# Mutating a nanobody against Protein rrf2

A serine on a strand of the target, Protein rrf2, offers its backbone for hydrogen bonding to a nanobody's CDR3 loop. Around it lie a lysine-bearing helix, a methionine and a charged loop. All structures and binding changes here are computed by a model, and none is measured.

Target: MKLSTRSRYGVRLILDLALHGHEGPVRLGVVAQRQGIGIKYLEQIIIPLKKANYVASVRGPKGGHMLTRPSEEITVGEIVKLMEGGLRLTRCINYPGECQRSDQCVTRILWKEATEAIHERLDSITFKELMNRSSSWDTPKACGLESEKP

Starting nanobody: QVQLVESGGGLVQAGGSLRLSCAASESLSNINLMGWFRQAPGPEREFVATIIIGNGNTYYRNSVKGRFTISRDNAKNTVYLQMNNMKPEDTAVYYCAAIRNPSYGDYDNYYYWGQGTQVTVSS

Modelled complex:
């Protein structure tokens, strides 16, 4: 299983809004600069976050984007699920009809349980907790050594 | 455009209760979410509570959980904030906020704001 750039950047976008939203709405260009993410890609990432009511816009010269609920009410797991369309170790967990043996496959039960454990762990981590972890570091930095492209 | 009118602000002693109302100019069936923000003397509005109209889910700032309750009355197109066991740090101008349901092809979730109502908690 590999988290997409979409999920990783979605998590970083929410985290940036949580870290810097106390000063008012945050412009997407400022997030792009701080996080080292292309502005056009962030414009695509924010759309599902707005649709799912995690992010709202504020009009005007002091406008920008802000979270619709506090960082302690948003888990890393729910953002990852939104951006990935669900986490799965194998296709047969989410699409049992695509495997002729799915009803009788004991290893599908194993992978389903492992997938649930990953979801539970990510769902146990709020963005408030992630903020607290990041504040024990001087400055959060973009992950990766090379430019990441979608 | 949705217009939001707050009422119910005022002076209350610490430990007391107050209920804010926010009447929307259109049916709540056209509203995605409604909620409350507050601004004390200082730089910015802080989140207090929100309700997702379609499913009834509620979210609260940690410092108000167990003391404040957000609710709605669909027949009156109104959202309420019941504030119990109030503390001096709850003193602020309280703003109602709403996001309308998205139009087809429109994904810009803009907040509409009320004018604000003053709440003062005396010790």
């Amino acid at each position: 299983m590999k988290l997409s750039t979409r999920s990783r950047y979605g998590v970083r976008l929410i985290l940036d809004l949580a870290l810097h939203g106390h000063e008012g709405p945050v412009r997407l260009g400022v997030v792009a600069q701080r996080q080292g993410i292309g502005i056009k890609y962030l414009e695509q990432i924010i759309i599902p976050l707005k649709k799912a009511n995690y992010v709202a816009s504020v009009r005007g010269p002091k406008g920008g984007h802000m979270l619709t609920r506090p960082s302690e009410e948003i888990t890393v797991g729910e953002i990852v699920k939104l951006m990935e369309g669900g986490l799965r170790l194998t296709r047969c967990i989410n699409y049992p009809g695509e495997c002729q043996r799915s009803d009788q496959c004991v290893t599908r039960i194993l992978w389903k349980e492992a997938t649930e454990a990953i979801h539970e762990r990510l769902d146990s981590i709020t963005f408030k907790e992630l903020m607290n972890r990041s504040s024990s570091w001087d400055t959060p930095k973009a992950c990766g050594l090379e430019s990441e492209k979608p | 455009q949705v217009q939001l009118v707050e009422s119910g602000g005022g002076l209350v002693q610490a430990g007391g209760s107050l209920r804010l109302s926010c009447a929307a100019s259109e049916s709540l069936s056209n509203i995605n979410l409604m909620g409350w923000f507050r601004q004390a003397p200082g730089p910015e509005r802080e989140f207090v509570a929100t309700i997702i109209i379609g499913n009834g889910n509620t979210y609260y700032r940690n410092s108000v959980k167990g003391r404040f309750t957000i609710s709605r009355d669909n027949a009156k197109n109104t959202v309420y904030l019941q504030m119990n066991n109030m503390k001096p740090e709850d003193t602020a101008v309280y703003y109602c906020a709403a996001i309308r349901n998205p139009s087809y092809g429109d994904y810009d979730n803009y907040y509409y704001w009320g004018q604000g109502t003053q709440v003062t908690v005396s010790s």

That serine is target Ser57. Numbering runs sequentially along each chain, without an antibody scheme. Each step mutates the template, the best design so far.

## Step 1: L33S and Y59R

L33S in CDR1 and Y59R in CDR2 together underperform badly in silico. In the template, Leu33 rests against target Asn53 and Thr68, while Tyr59 hydrogen-bonds to target Arg69 and touches Glu73. The variant has no reliable placement. Serine probably sacrifices packing, and arginine may repel Arg69.

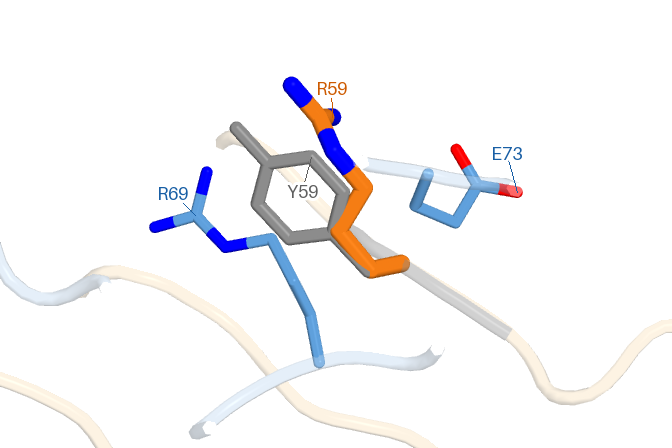
Y59R overlaid on the template pose, with the old side chain gray, the new one orange, and target Arg69 and Glu73 blue. Dashes in these pictures mark polar contacts in a single prediction; only those that persist from model to model count as bonds in the text.

## Step 2: Y107R and Y111S

The CDR3 pair Y107R and Y111S comes out behind in the prediction. Binder Tyr107 lies against target Ile47 and Lys51; binder Tyr111 covers target Ala56 and Met66 and pairs its backbone with Ser57. The new arrangement is uncertain, but losing both rings plausibly uncovers nonpolar surface.

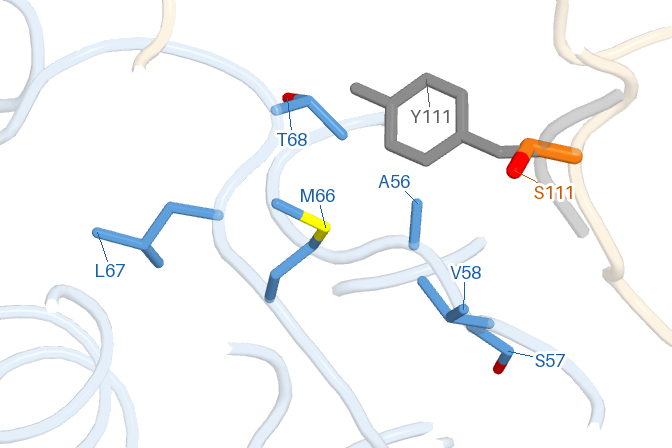
Y111S overlaid on the template pose, near target Ala56, Ser57 and Met66.

## Step 3: L33I and Y112F

With L33I and the CDR3 mutation Y112F, the nanobody is far less likely to bind, by the model. Its Leu33 meets target Asn53 and Thr68, whereas its Tyr112 only grazes target Arg59. Isoleucine branches nearer the backbone and phenylalanine lacks a hydroxyl, but without a dependable structure, the cost of such modest changes stays unexplained.

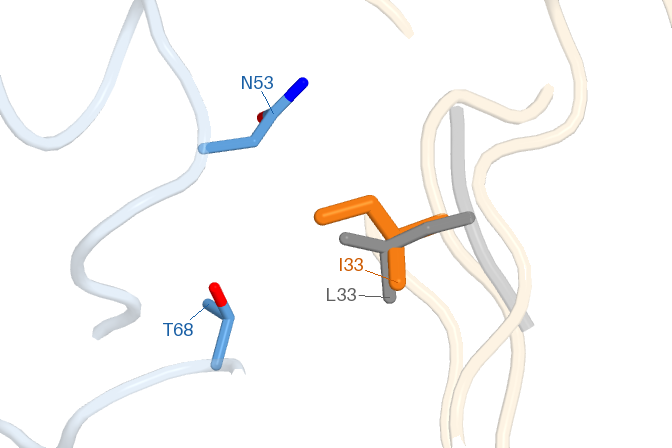
L33I beside target Asn53 and Thr68.

## Step 4: N32E and Y112H

N32E in CDR1, combined with Y112H, brings a large predicted loss. Binder Asn32 hydrogen-bonds to target Asn53, a pairing that the longer, charged glutamate may not reproduce. Histidine also shrinks the ring beside target Arg59. The model cannot place this variant with confidence.

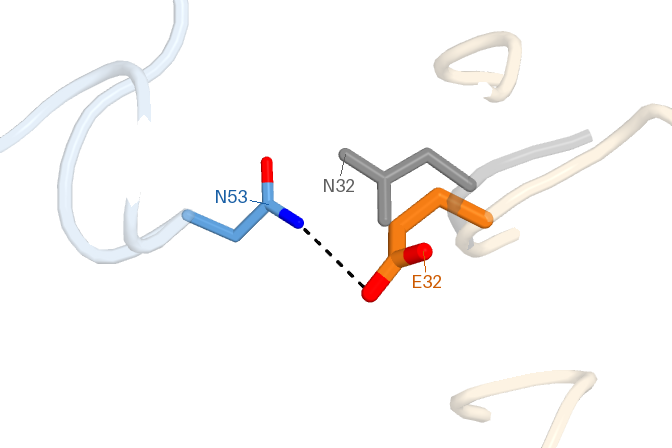
N32E beside target Asn53.

## Step 5: Y107A and D108N

Y107A and D108N, both in CDR3, are predicted to diminish binding sharply. No convincing complex emerges. Alanine is probably too short to replace tyrosine against target Ile47 and Lys51, and neutralizing binder Asp108, which brushes target Lys50, may weaken an attraction to that helix.

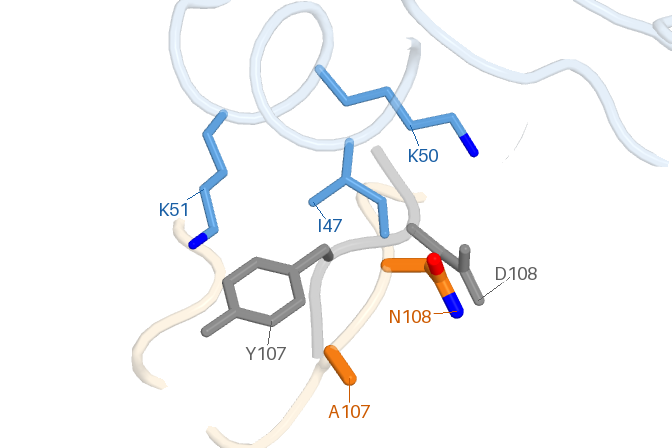
Y107A and D108N overlaid on the template pose, with target Ile47, Lys50 and Lys51.

## Step 6: Y59N and N109G

Pairing Y59N with N109G in CDR3 puts the design far behind in the prediction. Binder Asn109 hydrogen-bonds to the backbone of target Lys50, and its own backbone pairs with Ser57. Glycine removes that side chain and may loosen the loop, while asparagine at binder position 59 may fall short of target Arg69. The new contacts are unresolved.

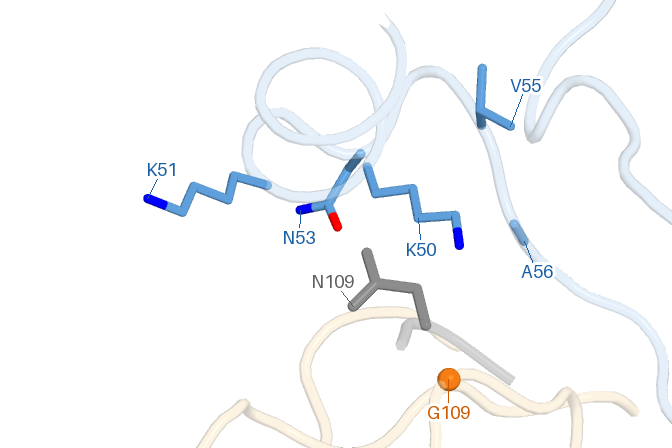
N109G overlaid on the template pose, near target Lys50, Val55 and Ala56.

## Step 7: I99V and N101S

The CDR3 mutations I99V and N101S outperform the starting design in silico, and both enter the template. Binder Ile99 sits against target Ala56, which the smaller valine only skims. Neither residue at binder position 101 keeps a target contact. Elsewhere, binder Asn32 gains packing against target Asn53, so the smaller side chains may let the nanobody settle differently, though their separate effects are unknown.

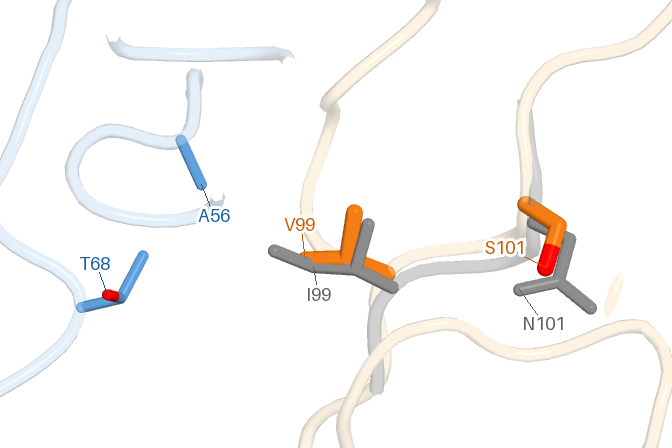
I99V and N101S with target Ala56 and Thr68.

## Step 8: N109H and Y111L

A steep predicted loss follows from N109H and Y111L. Both original residues pair with the backbone of target Ser57, and the variant lacks a trustworthy pose. Histidine may crowd the space near target Lys50, and leucine may cover Ala56 and Met66 less well than a flat ring. Backbone bonds depend on the attached side chains fitting too.

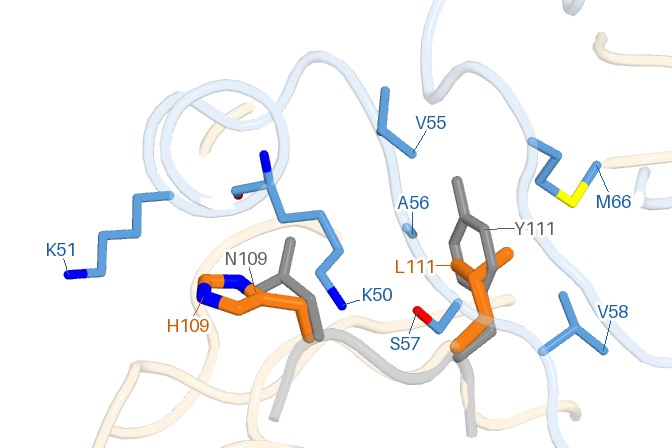
N109H and Y111L with target Lys50, Ala56, Ser57 and Met66.

## Step 9: Y104R

Y104R alone, in CDR3, is predicted to boost binding and joins the template. Neither tyrosine nor arginine here touches the target consistently, and binder Glu44 loses a contact with target Gly24. The contacts do not explain the gain; altered loop shape or charge is one possibility.

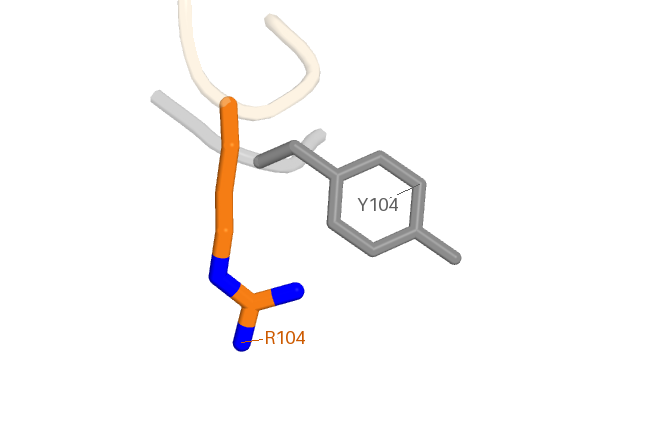
Y104R, with no target residue close enough to draw.

## Step 10: D108N and Y110L

D108N with Y110L in CDR3 falls far behind the template in the prediction. Binder Tyr110 lies along target Ser57, Val58 and Arg59, while binder Asp108 now has no persistent partner. Leucine may fit that strand poorly, or the aspartate may support the loop's shape. The modelled complex is too uncertain to tell.

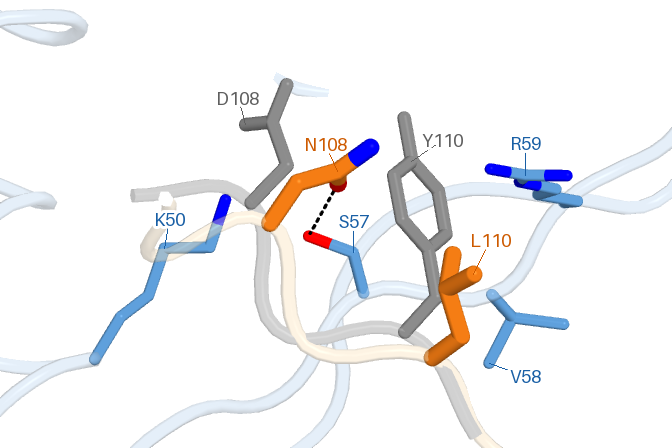
D108N and Y110L with target Lys50, Ser57, Val58 and Arg59.

## Step 11: P102L

P102L in CDR3 leaves predicted binding about level, so the template keeps its proline. Binder Pro102 has no lasting target contact, whereas leucine reaches target Lys51. An added contact need not improve a design.

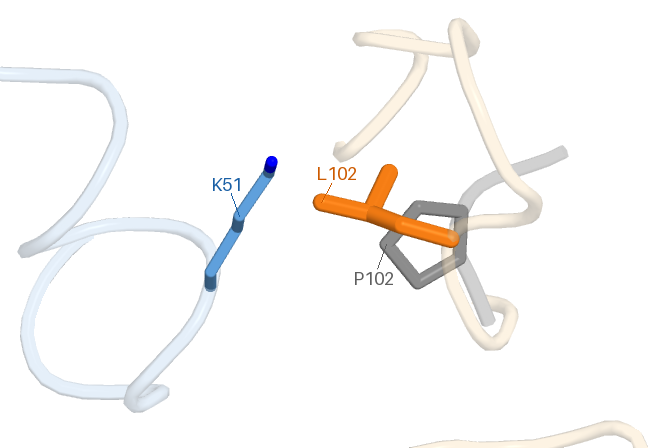
P102L beside target Lys51.

## Step 12: N109H and Y110Q

N109H and Y110Q make binding much less likely, by the model. In the template, Asn109 nestles against target Lys50 and Ala56, and Tyr110 follows the strand from target Ser57 to Arg59. The variant's position is unclear. Histidine again may be too bulky, although the flexible glutamine could share the blame.

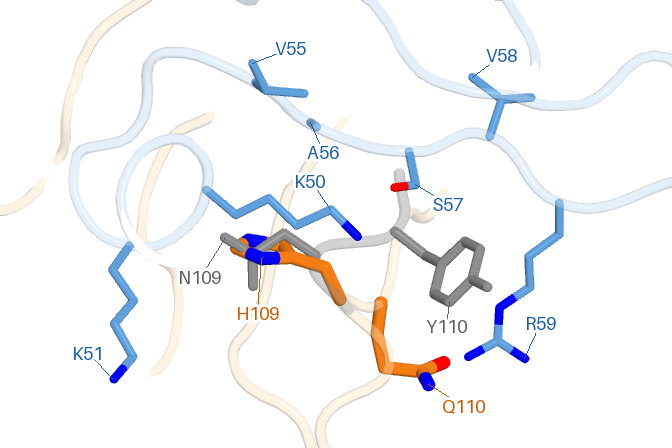
N109H and Y110Q overlaid on the template pose, near target Lys50, Ala56, Ser57 and Arg59.

## Step 13: D108S and N109R

The variant carrying D108S and N109R underperforms heavily in silico. It finds no assured fit. A long, positive arginine seems ill suited to asparagine's place beside target Lys50, especially with the neighboring negative charge removed, and could disrupt the backbone pairing with target Ser57.

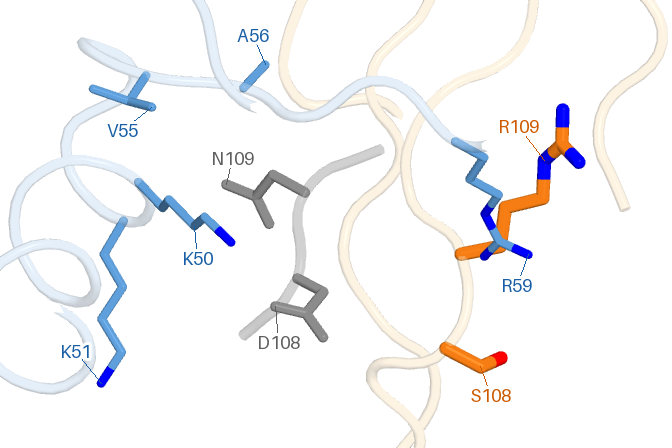
D108S and N109R overlaid on the template pose, near target Lys50, Lys51 and Ala56.

## Step 14: Y110S and Y112S

Y110S and Y112S roughly tie with the template in the prediction and are not carried forward. Binder Ser110 loses tyrosine's contact with target Val58, but still touches Ser57 and Arg59 and adds a hydrogen bond to Arg59. Binder Ser112 gives up a marginal contact with that arginine. Neither ring appears essential, perhaps because the new bond offsets lost packing.

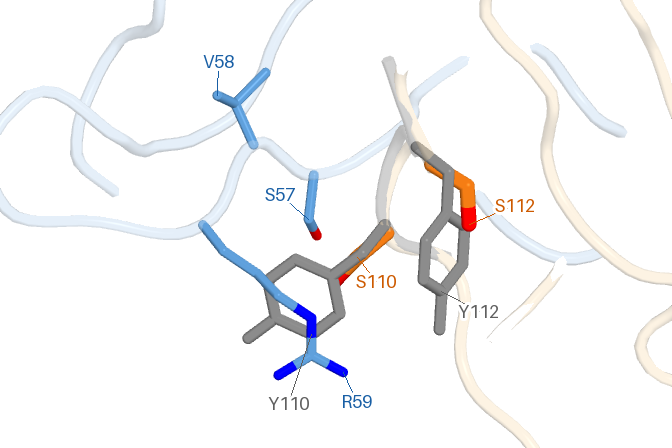
Y110S and Y112S with target Ser57, Val58 and Arg59.

## Step 15: P102L and D106S

P102L with D106S, also in CDR3, comes out ahead in the prediction, and both are kept. Unlike proline, binder Leu102 lightly touches target Arg59; neither Asp106 nor its replacement holds a target contact. Farther away, binder Phe47 gains packing against target Leu67 and Thr68, and binder Thr50 gains a hydrogen bond to the Thr68 backbone. Binder Glu44 and Tyr110 lose contact with target Glu23 and Val58, respectively.

Since P102L alone is neutral, D106S appears to matter, by itself or together with leucine, perhaps by shifting how the nanobody sits.

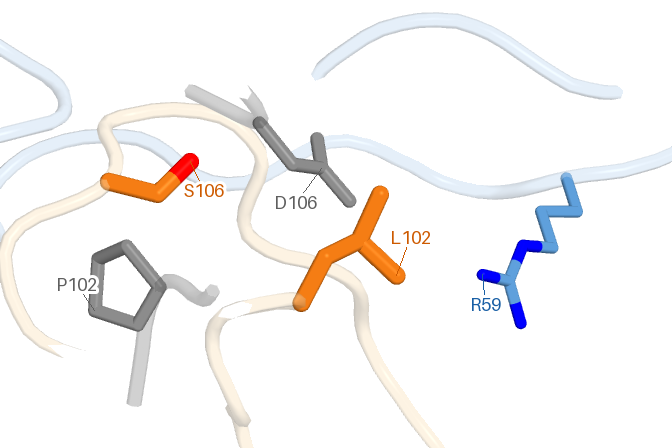
P102L and D106S near target Arg59, with the previous binder overlaid on the new pose.

## The final design

The best design carries I99V, N101S, P102L, Y104R and D106S. It far outperforms the start in silico, with a confidently modelled interface.

Final nanobody: QVQLVESGGGLVQAGGSLRLSCAASESLSNINLMGWFRQAPGPEREFVATIIIGNGNTYYRNSVKGRFTISRDNAKNTVYLQMNNMKPEDTAVYYCAAVRSLSRGSYDNYYYWGQGTQVTVSS

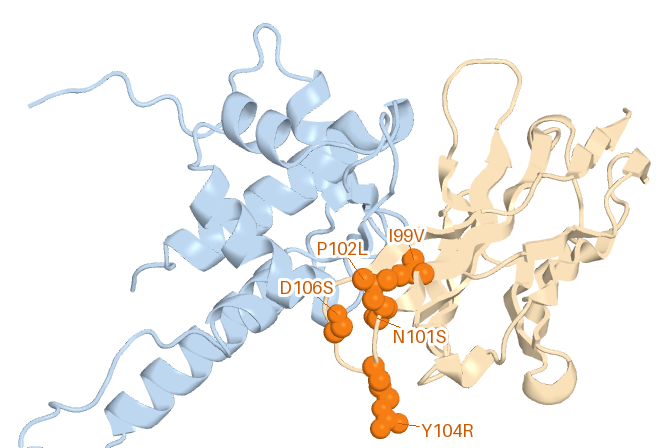
The final complex, with the target pale blue, the binder pale orange and the mutated side chains as orange spheres.

## What this target wants

The predictions favor a CDR3 that pairs its backbone with target Ser57 through positions 109 and 111. They favor compact, polar Asn109 near target Lys50, aromatic Tyr111 over target Ala56 and Met66, and aromatic Tyr107 against the target helix at Ile47 and Lys51.

Around this core, the favored binder offers hydrogen-bonding Asn32 and nonpolar Leu33 to target Asn53, and the framework rings Phe37 and Trp113 to target Met66. Its Phe47, Thr50 and Tyr59 supply packing and hydrogen bonds around target Thr68 and Arg69, and its Lys65 forms a salt bridge with target Glu73.

The predictions disfavor replacing binder Asn32, Leu33, Tyr59, Tyr107, Asp108, Asn109 or Tyr111, although all that evidence comes from paired mutations. Serines at 110 and 112 are tolerated together. The predicted gains come from CDR3 positions 99 to 106, where the mutated residues touch the target lightly or not at all, so the model favors preserving the main contacts and varying the loop beside them.